The target is a DUF4325 domain-containing protein from Methylacidimicrobium, and the sequence used here may be one domain of it. The binder is a nanobody (VHH).

Target sequence: MTHEFFMKELFGCFLADGDQANAFRFNEVEAKTSLGSLIVFDFEGVTNMTESFSNALFGNLAEDHPFDLIDRVRFKNCSPLIRGFLVSAVSHGIERGKRLARSE

Starting nanobody: QVQLVESGGGLVQAGGSLRLSCAVSGRTFSLIIMGWFRQAPGKEREFVAGIWLDIRKTYVADSAKGRFTISRDNAKNSVYLQMDSLKPEDTALYYCAADGGDGTLFSISPSDFDYWGQGTQVTVSS

Predicted starting complex, target first:
């Protein structure tokens, strides 16, 4: 089953609130990926994002569930600015998860 | 609508270097990611390195980390793979590939890429 999240409708055009992002990740995103659902994040109309928001949602998802992110999560209608935040948050999250596993 | 042409392959001794080039033509505005794959005889095509065309960031497979570098020349519509410290196990047919926006943030599977070149052979002798 595919779930689409229209980020502007959920959070407005400026994705800034890390606490909202964290709650949404736990209550909506991880709940659905744990059931094998595909997730699409649609950024149409989103003009900016903070590191707080991007890390809380996408960084933590990548750290804790990198295979779910790679296999089940898609990102549409990203501006270069938004893609830059996503790539940074996901890259750091994946690296944090790898380092924790290696350093035991 | 998009054409990719690889060049720069050849025979090189272990420890040597090669630089592969991928010339990109056609409607390149829609492209999001470009990457390099390789396929050794009897093996599946495997990801080597990727670059996001709209930001200045790259990512590489663990097997290539520290040895291979992907880069882009915006003025020439070209993507490069610099391969250093080559080993016999790097011997393969190297493919350039492009992703026109299937939504994957880190495109690493061949199925994530819409356009492919014909490949250029790299042979590393011991």
């Amino acid at each position: 089953m595919t779930h689409e999240f229209f980020m502007k409708e959920l959070f407005g055009c400026f994705l800034a609130d890390g606490d909202q992002a964290n709650a949404f990740r736990f209550n909506e995103v991880e709940a659905k990926t744990s059931l094998g659902s595909l997730i699409v994040f649609d950024f149409e109309g989103v003009t900016n994002m903070t590191e707080s928001f991007s890390n809380a949602l996408f960084g933590n998802l990548a750290e804790d569930h990198p295979f779910d992110l790679i296999d089940r999560v898609r990102f549409k209608n990203c501006s270069p600015l938004i893609r830059g935040f996503l790539v940074s948050a996901v890259s750091h999250g994946i690296e944090r998860g790898k380092r924790l596993a290696r350093s035991e | 609508q998009v054409q990719l042409v690889e060049s720069g392959g050849g025979l090189v001794q272990a420890g040597g270097s090669l630089r592969l080039s991928c010339a990109v033509s056609g409607r390149t505005f829609s492209l999001i990611i470009m990457g390099w794959f390789r396929q050794a005889p009897g093996k599946e095509r495997e990801f080597v390195a990727g670059i996001w065309l709209d930001i200045r960031k790259t990512y590489v497979a663990d097997s290539a980390k520290g040895r291979f570098t992907i880069s882009r020349d915006n003025a020439k519509n070209s993507v490069y793979l610099q391969m250093d410290s080559l080993k016999p196990e790097d011997t393969a047919l190297y493919y350039c590939a492009a992703d026109g926006g299937d939504g994957t943030l880190f495109s690493i599977s061949p199925s994530d890429f819409d356009y492919w070149g014909q490949g250029t052979q790299v042979t590393v002798s011991s």

The site includes target I70, P80, R83, G84, L86, V87, V90, S91 and K98 in helices, the strand from V73 to K76, and loop residue N77. Numbering runs sequentially along each chain, with no antibody scheme. Target residues are labelled as such, and all others belong to the binder.

Structures and outcomes alike are computed rather than measured, with each mutation's effect inferred from a predicted interface. Each round starts from the best design so far, called the reference.

Q: In round 1, what does S107G do to a design whose CDR3 residue S107 has no stable contact with the target?

A: It is predicted to boost binding, and the variant becomes the reference. G107 makes no lasting contact either, but D102 now rests against target K76 and hydrogen bonds to the backbone of target N77, while T104 lies against target R74. Glycine's flexibility may help the loop settle along the strand.

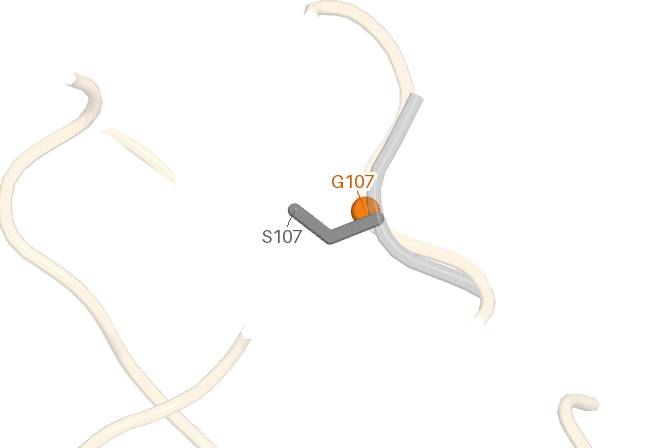
The close-up shows S107G with the old side chain gray and the new orange; target residues, blue in close-ups, are too distant to appear here. Throughout, dashed lines are the polar contacts of just the one model drawn; the description keeps to bonds found in a majority of the models.

Q: Round 2 tries F29S+I55V. F29 in CDR1 has no regular target partner, while I55 in CDR2 covers target P80, G84 and V87. What follows?

A: The pair is predicted to weaken binding greatly and is discarded. The variant cannot be placed reliably on the target. Valine is one carbon smaller and may cover the helix less well, though this round does not separate the mutations.

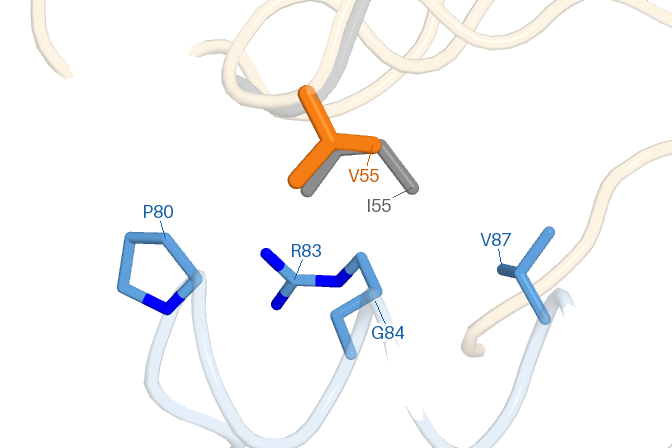
I55V is laid onto the earlier pose beside target P80, R83, G84 and V87.

Q: In CDR3, G103 shares a backbone hydrogen bond with target F75, and T104 leans on target R74. How does G103W+T104Y fare in round 3?

A: The predicted effect is negative, so the reference stands. W103 keeps the hydrogen bond and meets target V40, R74 and K76, and Y104 stays against target R74, but D54 loses its packing against target R83. The bulky rings may gain contact on the strand at the expense of fit on the helix.

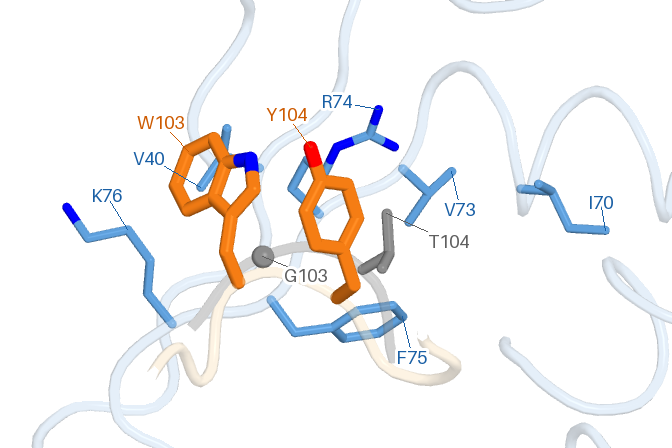
G103W+T104Y is shown with target V40, R74, F75 and K76.

Q: Round 4 makes F106Y+I108F in CDR3. F106 sits against target V90, and I108 has no consistent contact. What is the effect?

A: Binding is predicted to diminish sharply, and neither mutation is kept. No dependable arrangement of the complex emerges. Tyrosine's hydroxyl may be costly to bury against valine, or the new ring at 108 may crowd the loop.

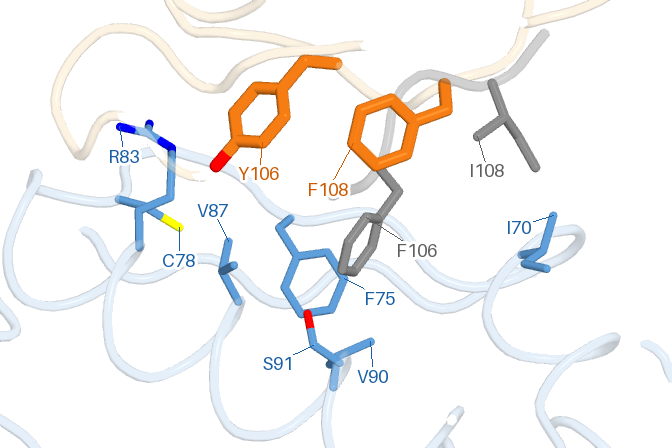
F106Y+I108F is overlaid on the earlier pose near target I70, F75, V87 and V90.

Q: Neither F29 in CDR1 nor F113 in CDR3 steadily touches the target. What comes of F29S+F113Y in round 5?

A: The pair is predicted to strengthen binding and is carried forward. Neither new residue engages the target, and D102 and T104 lose the contacts gained in round 1, so the contacts do not explain the gain. That F29S is tolerated here suggests I55V was the trouble in round 2.

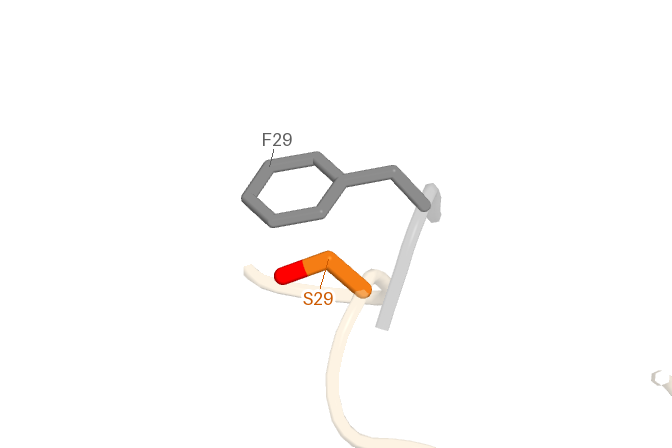
F29S is shown with no target residue near enough to draw.

Q: D54 in CDR2 contacts target P80 and R83, forming a salt bridge with the latter, and G103 bonds to the backbone of target F75. What does D54L+G103H do in round 6?

A: Its predicted effect is strongly negative, and it is set aside. The binder's position becomes uncertain. Leucine cannot pair with arginine's charge, and histidine may strain the backbone at 103; either could be responsible.

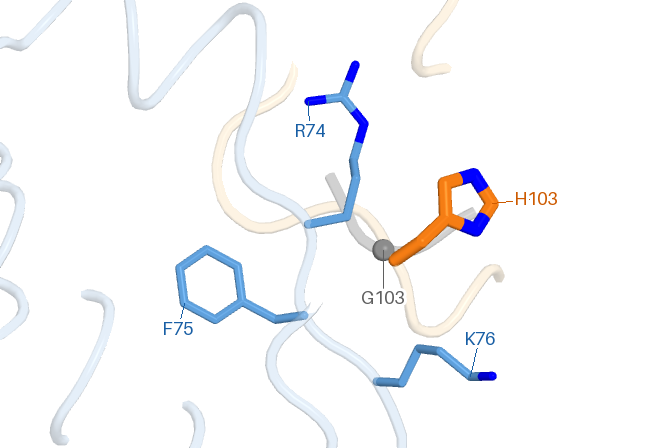
G103H appears beside target R74, F75 and K76.

Q: Round 7 brings K57S+D102T. K57 in CDR2 only grazes target V87, and D102 now just brushes target R74 and K76. How does the design respond?

A: The predicted effect is positive, making this the reference. S57 has no stable contact, and T102 skims target R74. W52 in CDR2 gains packing against target R83, while framework D62 loses its salt bridge to target K98. Removing the long lysine may let CDR2 sit better, but neither mutation is tested alone.

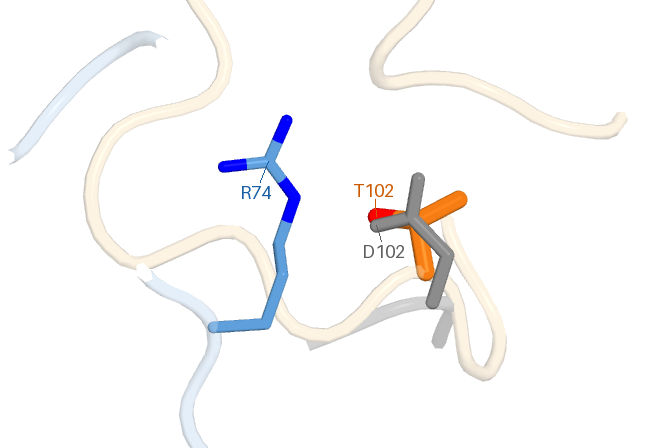
D102T is drawn with target R74.

Q: T104 lightly touches target R74, and I108 now nestles against target I70. What happens with T104L+I108E in round 8?

A: The mutations are predicted to diminish binding greatly and are dropped. The complex has no well-defined geometry. Placing a charge against the nonpolar target I70 is a plausible cost, and losing threonine's hydroxyl may add to it.

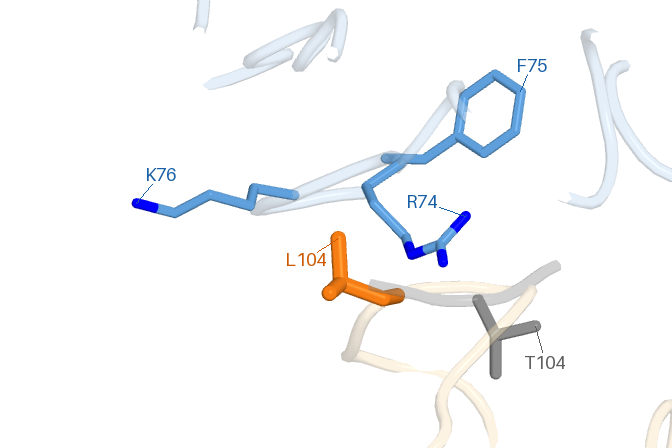
T104L is shown alongside target R74, F75 and K76.

Q: Round 9 tests T102D+G103I, where T102 grazes target R74 and G103 pairs with the backbone of target F75. What is the result?

A: Binding is predicted to weaken markedly, so the reference holds. D102 regains its contacts with target K76 and N77, but I103 presses on target R74 and loses the backbone bond. A branched side chain may keep the loop from the shape that glycine allows.

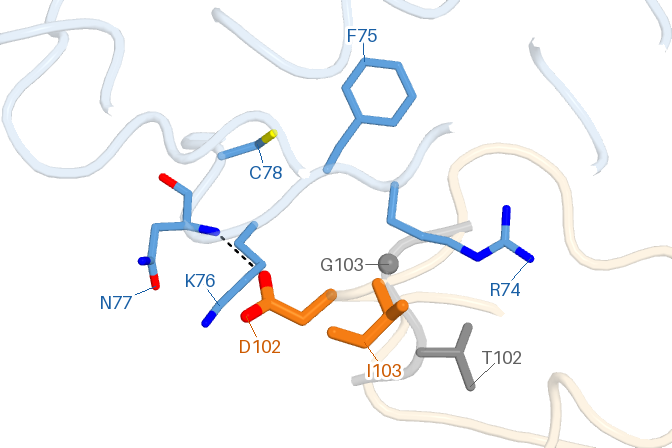
T102D+G103I is shown along target R74 to C78.

Q: I32 in CDR1 lies against target R83, and G103 holds its bond to target F75. How does I32L+G103A do in round 10?

A: The predicted effect is large and negative, and the pair is rejected. L32 still meets target R83, but A103 switches its backbone hydrogen bond to target R74 and rests against it. D54 loses packing against target P80 and R83, although D62 recovers its salt bridge to target K98. Even these small changes seem to disturb how the loops align.

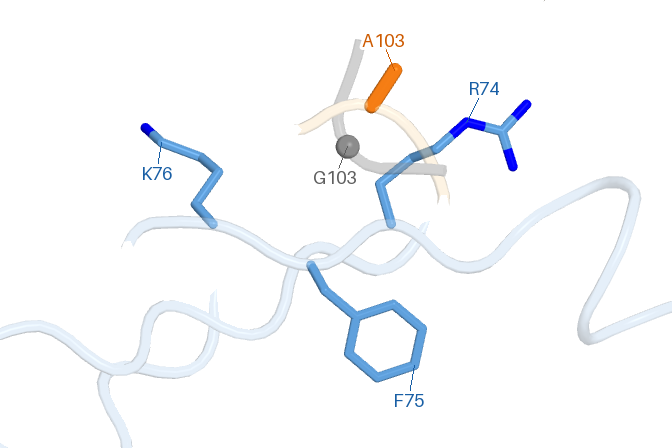
G103A is drawn next to target R74, F75 and K76.

Q: Round 11 applies I32P+D54E. Both old residues touch target R83, with D54 supplying the salt bridge and also meeting target P80. What follows?

A: The pair is predicted to weaken binding severely and is not retained. No trustworthy placement is found. Proline may distort CDR1, and glutamate, though still negative, may reach too far to pair well.

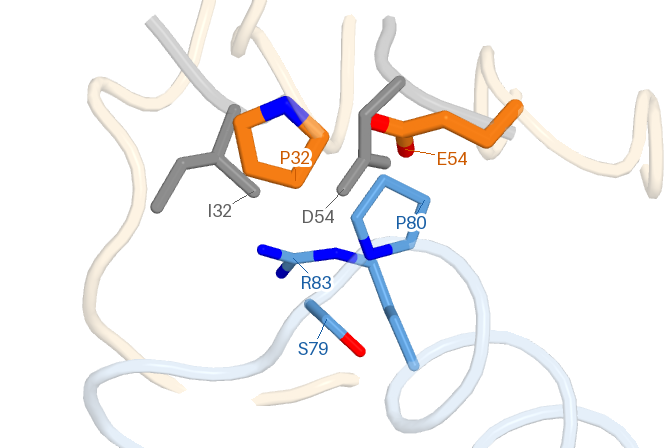
I32P+D54E appears with target S79, P80 and R83.

Q: G101 in CDR3 has no steady partner, and T102 is in slight contact with target R74. What does G101L+T102S do in round 12?

A: It is predicted to diminish binding steeply, leaving the reference in place. The binding mode is unresolved, and the sparse original contacts do not explain why. The loop may need glycine's flexibility or small size at 101.

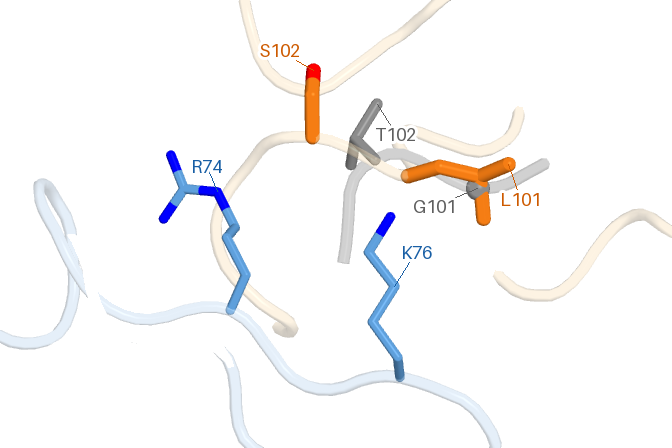
G101L+T102S is superimposed on the earlier pose near target R74 and K76.

Q: In round 13, T102D+L105P changes a residue that brushes target R74 and a CDR3 leucine lodged among target F75, L86, V87 and V90. How does it fare?

A: The predicted effect is strongly negative, and both mutations are discarded. The binder finds no clear seat. Proline is the likelier cause, since it constrains the backbone and cannot reach as far into that hydrophobic patch.

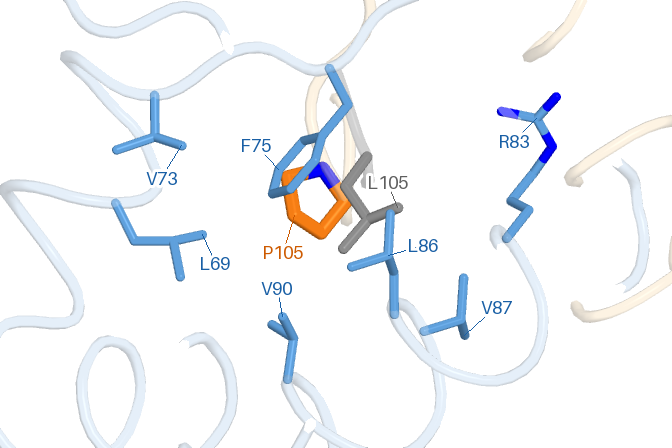
L105P is shown among target F75, L86, V87 and V90.

Q: D54 touches target P80 and pairs with target R83, while F106 covers target V90 and S91. What comes of D54E+F106V in round 14?

A: Binding is predicted to weaken greatly, so nothing is carried forward. As with the earlier D54E variant, the docking is unreliable. The acid's length may matter, but valine also gives up much of phenylalanine's nonpolar surface.

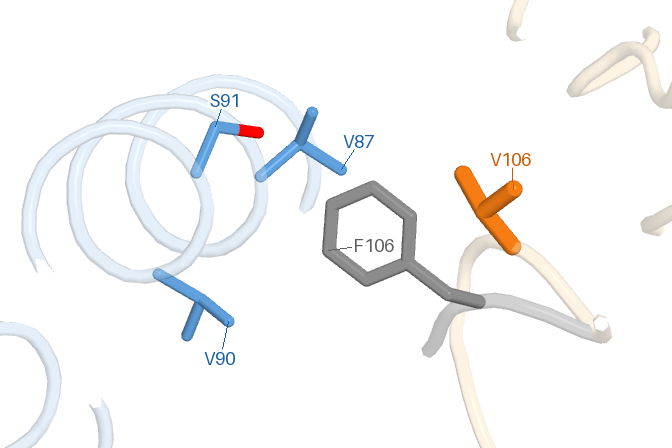
F106V is laid onto the earlier pose by target V87, V90 and S91.

Q: Round 15 makes D99R+T102D. D99 in CDR3 has no lasting target contact, and T102 only skims target R74. What is the effect?

A: The pair is predicted to boost binding and becomes the reference. R99 has no stable contact, while D102 rests against target K76 and hydrogen bonds to the backbone of target N77. I55 gains contact with target G84, and T104 with target R74. Aspartate plausibly suits this basic strand, and R99 may act indirectly through loop shape, but their contributions cannot be separated.

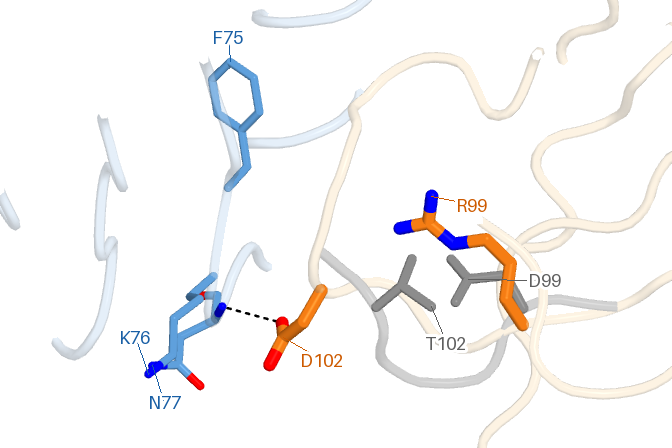
D99R+T102D is shown with target F75, K76 and N77, the old binder laid onto the new pose.

Q: I55 now spans target P80, R83, G84 and V87, and G101 lightly touches target F75 and R83. What does I55T+G101W do in round 16?

A: It is predicted to diminish binding sharply and is dropped. The binder shifts: T55 meets target S88 and hydrogen bonds to target S91, while W101 lies against target F75, C78 and R83. W52 and S57 reach target S91, and S57 bonds to target E95, but I32 and D54 lose their packing around target R83. The polar threonine, the large tryptophan or both may move CDR2 along the helix to a poorer position.

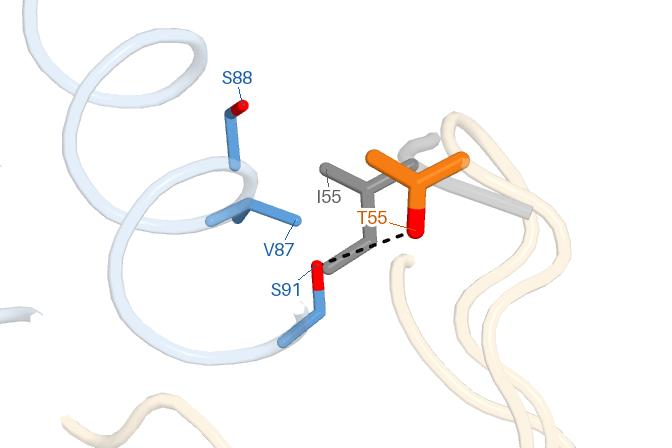
I55T is shown with target V87, S88 and S91, the old binder overlaid on the new pose.

Q: Round 17 tries G101S+D102N. G101 grazes target F75 and R83, and D102 engages target K76 and the backbone of target N77. How does the design respond?

A: The predicted effect is negative, and the reference stays. Both new residues keep the same contacts, which therefore do not account for the loss. Asparagine lacks a negative charge to complement target K76, and serine may restrict the loop.

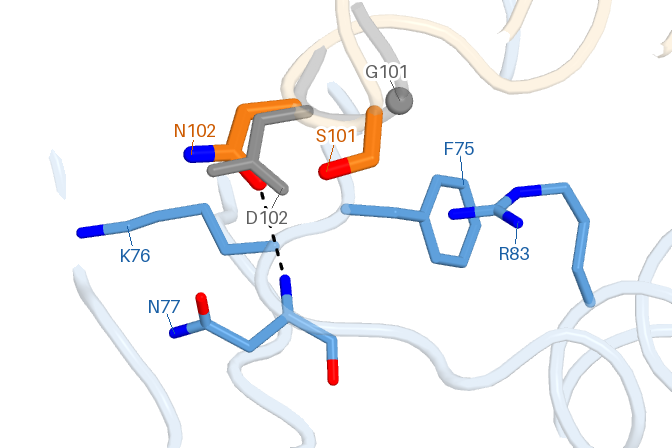
G101S+D102N appears beside target F75, K76, N77 and R83.

Q: With D102 against target K76 and N77, and G103 bonded to target F75, what comes of D102E+G103I in round 18?

A: The pair is predicted to weaken binding greatly and is set aside. E102 lies against target R74 and K76 without the bond to target N77. I103 keeps its backbone bond this time, yet I32 loses target R83 and I55 loses target G84. That bond alone is apparently insufficient if the other loops fit less well.

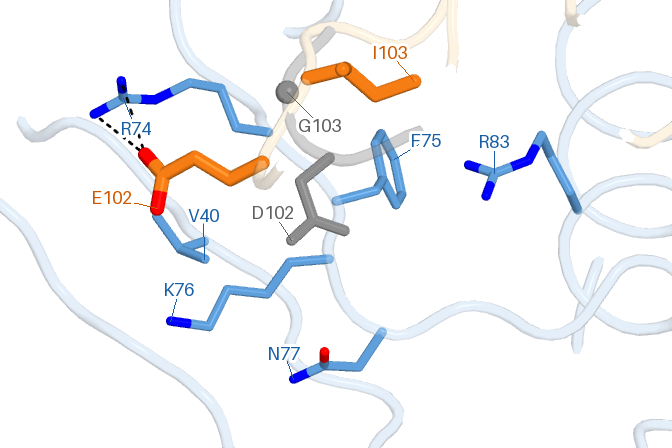
D102E+G103I is drawn with target V40, R74 to N77, and R83.

Q: Round 19 introduces I32E+L105Y. I32 leans on target R83, and L105 sits among target F75, L86, V87 and V90. What happens?

A: The predicted effect is strongly negative, and the pair is not kept. No reliable complex is modelled. Glutamate could in principle pair with the arginine, but it gives up nonpolar contact, and tyrosine may be too large and polar for the leucine's patch.

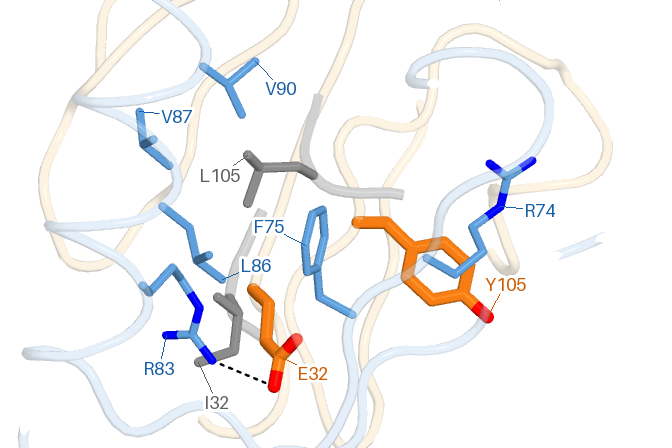
I32E+L105Y is shown with target F75, R83, L86, V87 and V90.

The best design is the reference from round 15, predicted to bind far more strongly than the start. It carries F29S+K57S+D99R+S107G+F113Y, with position 102 returned to aspartate.

Final nanobody: QVQLVESGGGLVQAGGSLRLSCAVSGRTSSLIIMGWFRQAPGKEREFVAGIWLDIRSTYVADSAKGRFTISRDNAKNSVYLQMDSLKPEDTALYYCAARGGDGTLFGISPSDYDYWGQGTQVTVSS

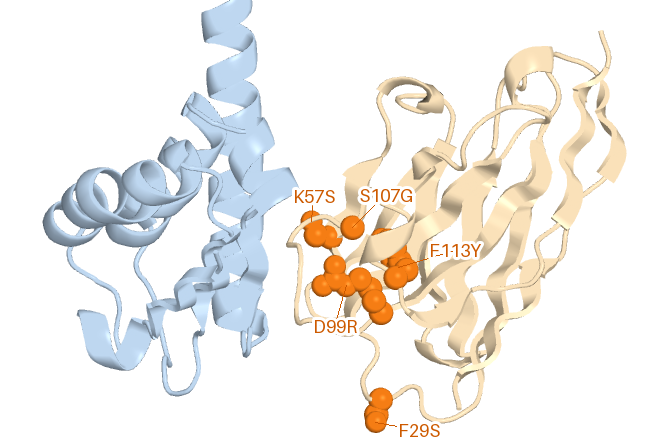
The whole final complex shows the target in pale blue and the binder in pale orange, with side chains that differ from the start as orange spheres.

The predictions favor a binder that holds the target's helix and strand together. On the helix, they favor nonpolar I32 and aromatic W52 against target R83, the short acid D54 pairing with that arginine, and a full isoleucine at 55 reaching from target P80 to V87. The hydrophobic surface suits L105 among target F75, L86, V87 and V90, with F106 on target V90 and I108 on target I70. Along the strand, they favor glycine at 101 and 103, the latter bonded to the backbone of target F75, with D102 by target K76 and N77 and T104 by target R74. Threonine at 102 is also tolerated.

The predictions disfavor adding side chains to those glycines, lengthening or neutralizing D54, and resizing or adding polarity to the hydrophobic contacts, although these lessons come from paired mutations. Every lasting change lies at a position without steady target contact, so the favored approach is to preserve the contacting residues and vary those around them.